The site on this YozE family protein from Micromonospora asks a binder to handle two kinds of chemistry at once. Its loops present aromatic rings and prolines that invite nonpolar packing, while charged side chains and backbone groups close by need polar partners if they are to give up their water. The binder facing this surface is a helical miniprotein of 71 residues.

The target sequence is: MTTDQPNHADLARVMDAHPLLCNFGYGKSPWAGWNYAADRAALADNLDQVRTAYAWLHTLHPAVDRPWPTSYGLKHDGEYAGIGYVTNGAMIAAAYLAGVPVRAHPDDPNPELGVALTPPKTPAPVGSFTAWLAGHADVNHPFGDLARDAADDDCWPTTGTDYRQFADHLAEHTAYEPARRTLREAWETYSGHPAPSDDGDEEL

The starting binder sequence is: MILKIDPDFLIHNDFKDVWKLVKEIPDSKLSLDEKEEIIKELVKRTKDREVKEYLKKVLEQVEEEKKEEKQ

Modelled complex:
Amino acid sequence: MTTDQPNHADLARVMDAHPLLCNFGYGKSPWAGWNYAADRAALADNLDQVRTAYAWLHTLHPAVDRPWPTSYGLKHDGEYAGIGYVTNGAMIAAAYLAGVPVRAHPDDPNPELGVALTPPKTPAPVGSFTAWLAGHADVNHPFGDLARDAADDDCWPTTGTDYRQFADHLAEHTAYEPARRTLREAWETYSGHPAPSDDGDEEL
Amino acid sequence: MILKIDPDFLIHNDFKDVWKLVKEIPDSKLSLDEKEEIIKELVKRTKDREVKEYLKKVLEQVEEEKKEEKQ
């Protein structure tokens, strides 16, 4: 195992090669008068988070025959896995340094990164989905948002044992697609199995 | 559901969605006061740390433009 962490010179080389990369991600702010130089300086000063993301990326697998996650989604996956907060720009810089393929687009701060999360082999779940979800209440991640929403929801199906019980609850109470997507992902993480398809998840 | 009034908006917004929304505001016909109110509401409602920091910088830009307009 190599311990070759990026240094400031490595980060500088990546930033020189990618002038649209800043601490917030890929691309300049569209606002007139925006101080983009400050956003780039912030990334240059953010070597600690770049190193954190770099180390975590080396635990992942190349994305082969599957969609690439966005940098922004991937940084949240890392935070959920326990690496701590990293900026979107730090994750992208770390990807370049780790040799991860980066697919950037002009009006999108979130390039796609050519890695895949290996789903854990999950034994049968211990405890209920609601109890498992509640453990995320302090996490800066969509699972945390869902956990806090569920805790505040007087009608939440606390004793539910099937994905459909929770999915039907959300469908009845919200048309907000990110909430339904987050539930599906949370259930799949909890159960270790793909969730059933939601036939009505794209309306609205 | 309209994002700004949806009680389920507590799920993290994708940064791209915020980026697109904020990109449209400079070219809109809204007054600087109206722009400021929209950005303040987004800062208040957004829970994601990185998105909130970005929105605060947008708010600073609006406030600077209001200052220049009053010169």

All structures here are modeled, and every effect on binding is an estimate that no experiment has tested.

In the starting model, F15 and W19 on the binder's first helix lie against the target's loops, near its F24, P30 and P109. The binder's third helix runs from E50, paired with target K75, to V62, which rests on target W31. Each candidate makes a substitution in the baseline, meaning the best design so far.

The first candidate, P26Y in the binder's first helix, is predicted to be helpful. The proline touches only target W31, whereas the tyrosine keeps that contact and extends to target A32. Covering more of this loop plausibly outweighs the accompanying loss of a salt bridge between binder K23 and target D107. Y26 becomes part of the baseline.

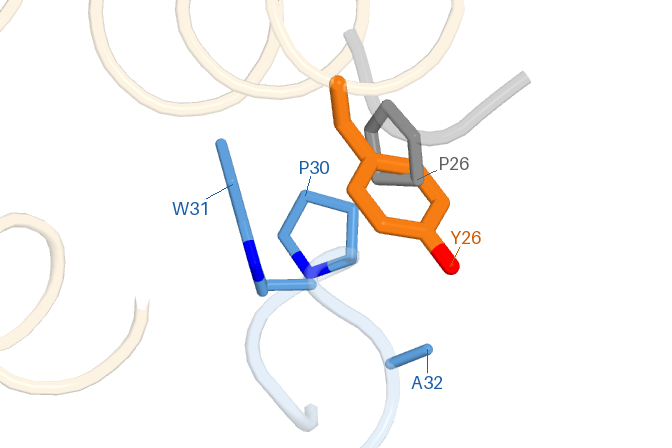
P26Y beside target P30, W31 and A32, with the old side chain in gray, the new one in orange and target residues in blue. These views use one predicted model apiece and draw its polar contacts as dashes; only those that persist from model to model count as bonds in the text.

L10Y, in the loop before the first helix, is predicted to be harmless but no improvement. The leucine has no consistent partner in the baseline. The tyrosine finds target Y176 and P178, and the binder shifts its position, so whatever the ring gains at this edge may be offset by the rearrangement. The baseline keeps L10.

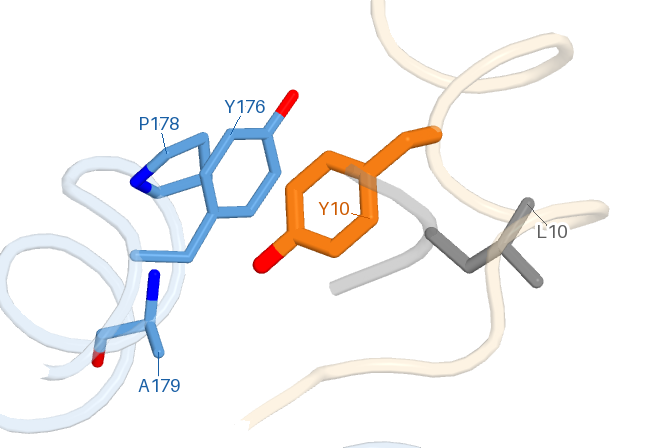
L10Y with target Y176, P178 and A179.

For D48Y, in the loop leading into the third helix, the predicted effect is very harmful. The aspartate forms hydrogen bonds to target Y72 and H76, and with tyrosine there the binder cannot be placed reliably on the target. A bulky ring probably cannot reproduce the geometry of a compact carboxylate between these polar side chains. D48 stays.

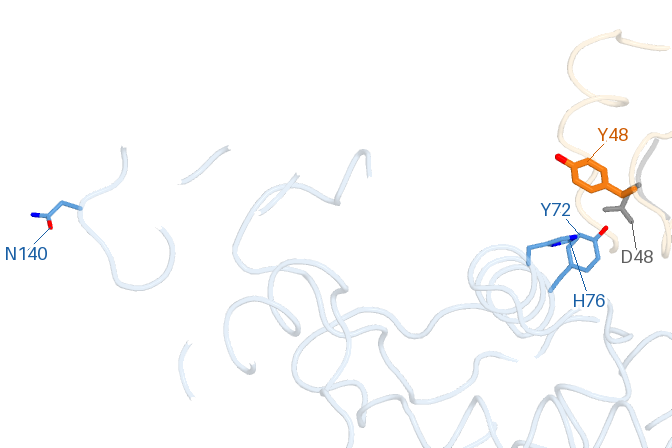
D48Y with target Y72, H76 and N140.

Y54F removes a hydroxyl from the third helix and is predicted to be harmful. Either ring lies against target F24 and W34, but only the tyrosine contacts target S29 and hydrogen-bonds to it. Binder E50 also loses touch with target F24, and new packing elsewhere does not compensate. The hydroxyl appears to fasten the ring to the loop, and the tyrosine is retained.

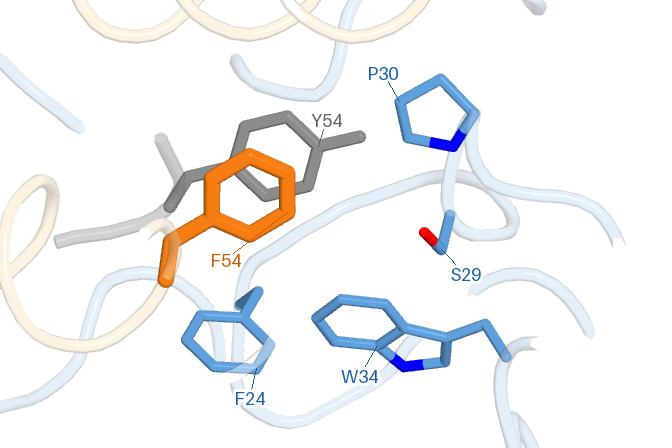
Y54F among target F24, S29, P30 and W34.

Lengthening the binder's loop aspartate by one methylene, D48E, is predicted to be harmful. The glutamate still hydrogen-bonds to target H76, packs against it and even forms a salt bridge with target K75, but it gives up the hydrogen bond to target Y72. Since the charge is unchanged, the likely lesson is that the exact placement of the carboxylate matters. The baseline keeps its aspartate.

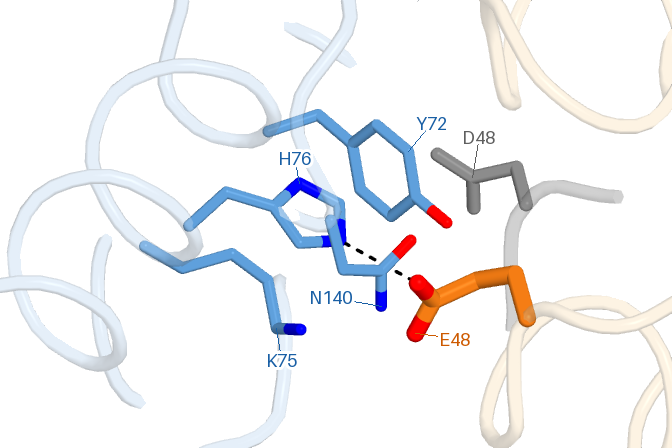
D48E near target Y72, K75, H76 and N140.

K16R, on the first helix, is expected to be neutral. Arginine preserves the lysine's packing and salt bridge with target D108 and adds a contact with target P109. Either positive side chain seems able to serve this aspartate, and the substitution is not carried forward.

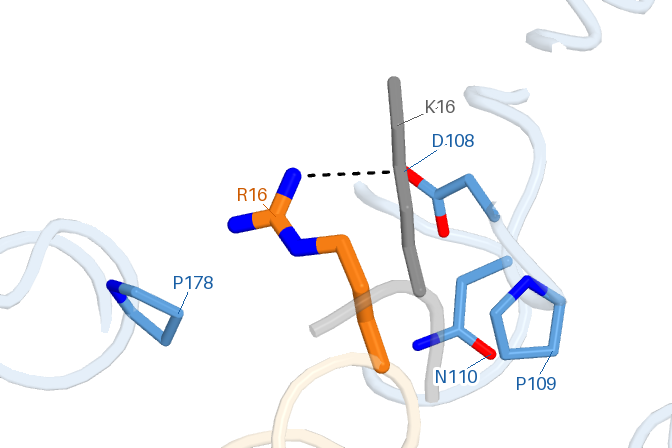
K16R with target D108, P109, N110 and P178.

Toward the end of the third helix, Q61E is predicted to be harmful. The glutamine rests on target W31, and the glutamate touches both W31 and W34, so lost packing is not the explanation. More probably, a charge is costlier than a neutral amide to shield from water beside these tryptophans, where it finds no positive partner on the target. Q61 remains.

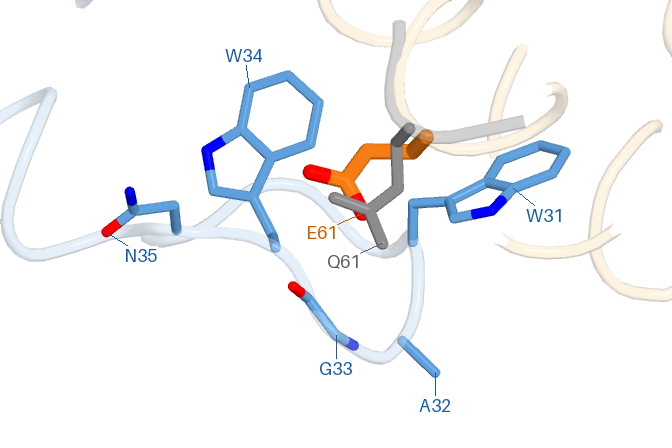
Q61E alongside target W31, A32, G33, W34 and N35.

One turn farther along, E65F is predicted to be strongly harmful. In the baseline the glutamate lies against target W31 and hydrogen-bonds to it. Phenylalanine might look a natural partner for a tryptophan, but it cannot make that bond, and the candidate has no convincing bound arrangement. The lost polar contact or the added bulk could be responsible, and E65 is kept.

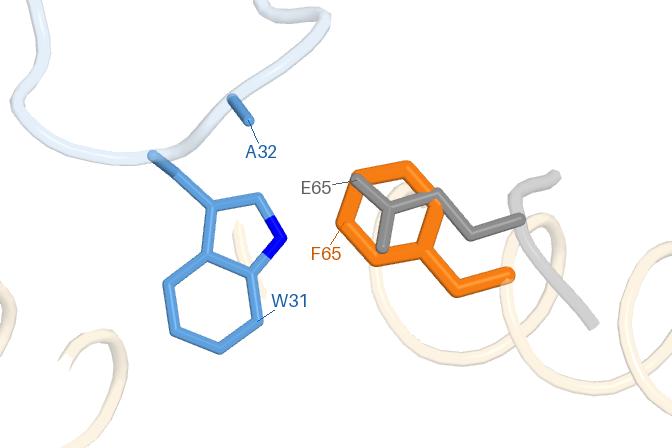
E65F next to target W31 and A32.

K35L changes the binder's second helix, and the prediction is that it is very harmful. The lysine lies against target W31, while the leucine version gives no dependable model of the complex. Lysine can lay its long chain along an indole ring and keep its charged tip solvated, which a shorter, branched leucine cannot imitate. That explanation is tentative, since an effect on the binder's own fold is also possible. The baseline is unchanged.

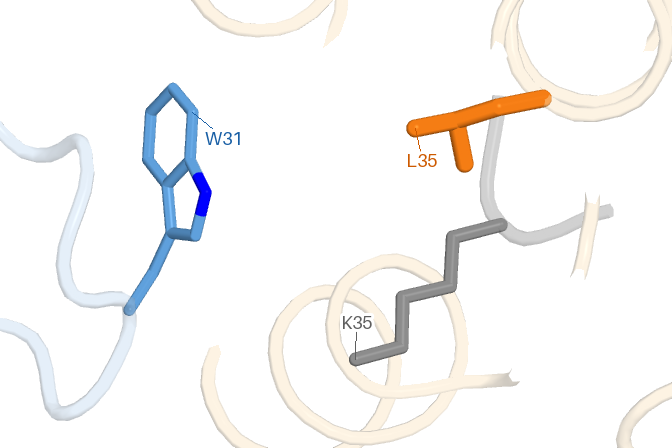
K35L beside target W31.

Back on the first helix, F15M is predicted to be very helpful. Methionine touches the same target residues as phenylalanine, namely F24, Y72 and P109, so its partners alone do not explain the size of the gain. A flexible thioether chain may fit among these rings better than a rigid phenyl group and let the helix settle. In keeping with that idea, binder K16 now reaches target P109 and binder V22 reaches target P30. The baseline becomes F15M+P26Y.

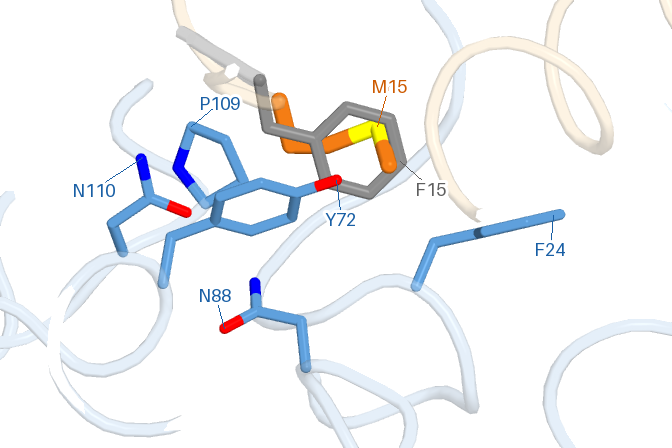
F15M among target F24, Y72, N88, P109 and N110.

W19V, a turn along the same helix, is predicted to be severely harmful. The tryptophan spans the target loop from G27 through P30 and also touches target P109, joining segments far apart in sequence. With valine, no trustworthy binding position emerges. A small branched side chain presumably leaves most of that broad surface uncovered, and W19 stays.

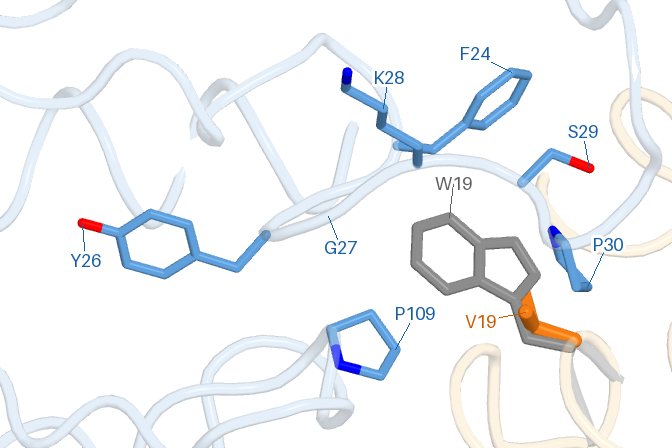
W19V laid onto the earlier design's pose, with target F24, Y26, G27, K28, S29, P30 and P109.

Trimming the start of the third helix with R49A is predicted to be harmless, with no gain either. The arginine leans on target Y85, which the alanine only grazes. That contact seems to contribute little, a reminder that a residue can touch the target without doing much to hold it. The baseline retains R49.

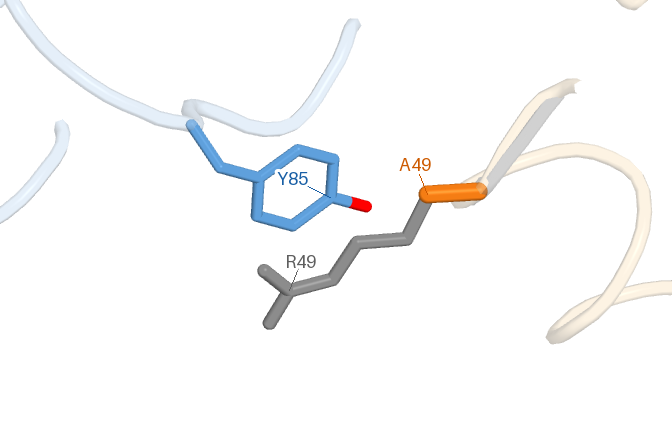
R49A beside target Y85.

The binder substitution Y26F, on the first helix, is predicted to be harmful. Phenylalanine still meets target W31 but, like the original proline, misses A32. Although some contacts form elsewhere, binder V22 leaves target P30, binder K57 loses its salt bridge to target D39, and binder E65 loses its hydrogen bond to target W31. The tyrosine's advantage therefore seems to depend on its hydroxyl-bearing tip, even though no hydrogen bond to the target is seen there. Tyrosine is kept.

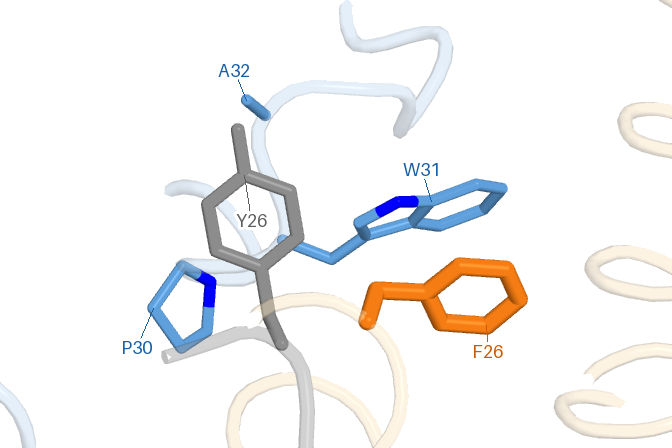
Y26F with target P30, W31 and A32.

M15E places a charge on the first helix and is predicted to be highly harmful. The methionine sits among target F24, Y72 and P109, and the glutamate candidate cannot be positioned with any certainty. Both side chains are flexible and similar in length, so the probable cost is burying a carboxylate in largely nonpolar surroundings. M15 remains in the baseline.

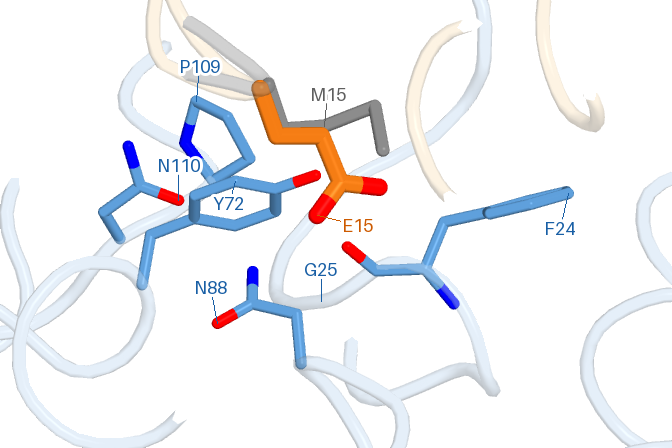
M15E laid onto the earlier design's pose, with target F24, G25, Y72, N88, P109 and N110.

With I25Y, also on the first helix, the expected effect is harmful. The isoleucine only brushes target W31, and the larger tyrosine finds no lasting contact at all. Elsewhere the binder picks up packing on target F24 and G33, but its V22 separates from target P30 and its K57 no longer pairs with target D39. The damage is probably indirect, perhaps through altered packing of the binder's own helices. I25 stays.

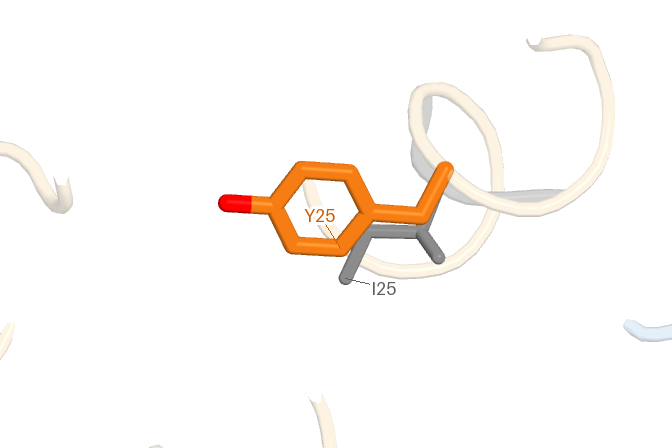
I25Y with the old binder laid onto the new pose and no target residue close enough to be drawn.

Q61F, on the third helix, is predicted to be harmful. Where the glutamine contacts target W31, the phenylalanine adds G33 and W34, so the contacts do not account for the result. As with glutamate at this position, touching more of the loop does not improve the design, which suggests that a neutral polar side chain suits the spot. The substitution is not adopted.

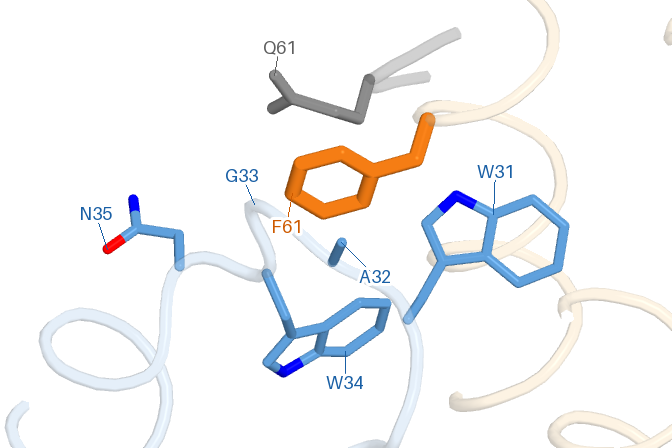
Q61F alongside target W31, A32, G33, W34 and N35.

The best design overall is F15M+P26Y, which is predicted to be far better than the starting binder and has a confidently modeled interface.

Its sequence is: MILKIDPDFLIHNDMKDVWKLVKEIYDSKLSLDEKEEIIKELVKRTKDREVKEYLKKVLEQVEEEKKEEKQ

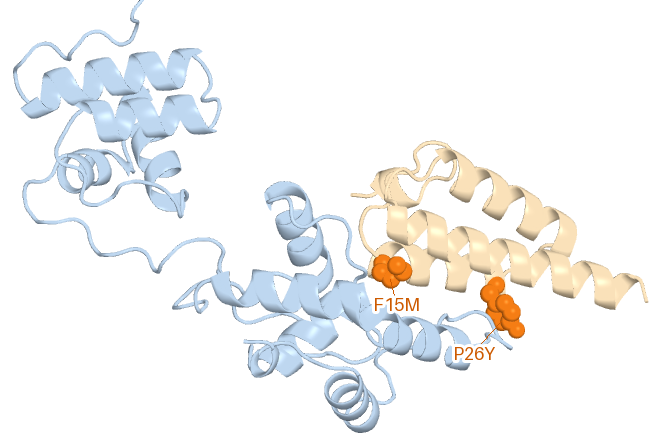
The whole final complex, with the target in pale blue, the binder in pale orange and the substituted side chains M15 and Y26 as orange spheres.

The predictions favor a binder whose first helix matches the shape of the target's loops. That means a flexible, nonpolar methionine at position 15 among target F24, Y72 and P109, a broad tryptophan at 19 across target G27 to P30, and a tyrosine at 26 reaching both W31 and A32 of the target. Target W31 is a focus of the interface, surrounded by nonpolar binder residues V22, I39, V58 and V62, yet the binder's K35, Q61 and E65 nearby all do better than the hydrophobic replacements tried.

They also favor precisely placed polar groups: a short aspartate at binder position 48 for target Y72 and H76, a tyrosine at 54 for target S29, and either lysine or arginine at 16 for target D108. Binder E50 and K57 form modeled salt bridges with target K75 and D39, although no candidate tests them, while position 49 tolerates alanine. The changes to avoid are a negative charge at 15 or 61, a small side chain at 19, a longer or bulkier one at 48, an aromatic ring at 25, and loss of the hydroxyl at 26 or 54. On this surface, additional contacts alone are a poor guide to predicted binding, and the fit and chemistry of each side chain appear to count for more.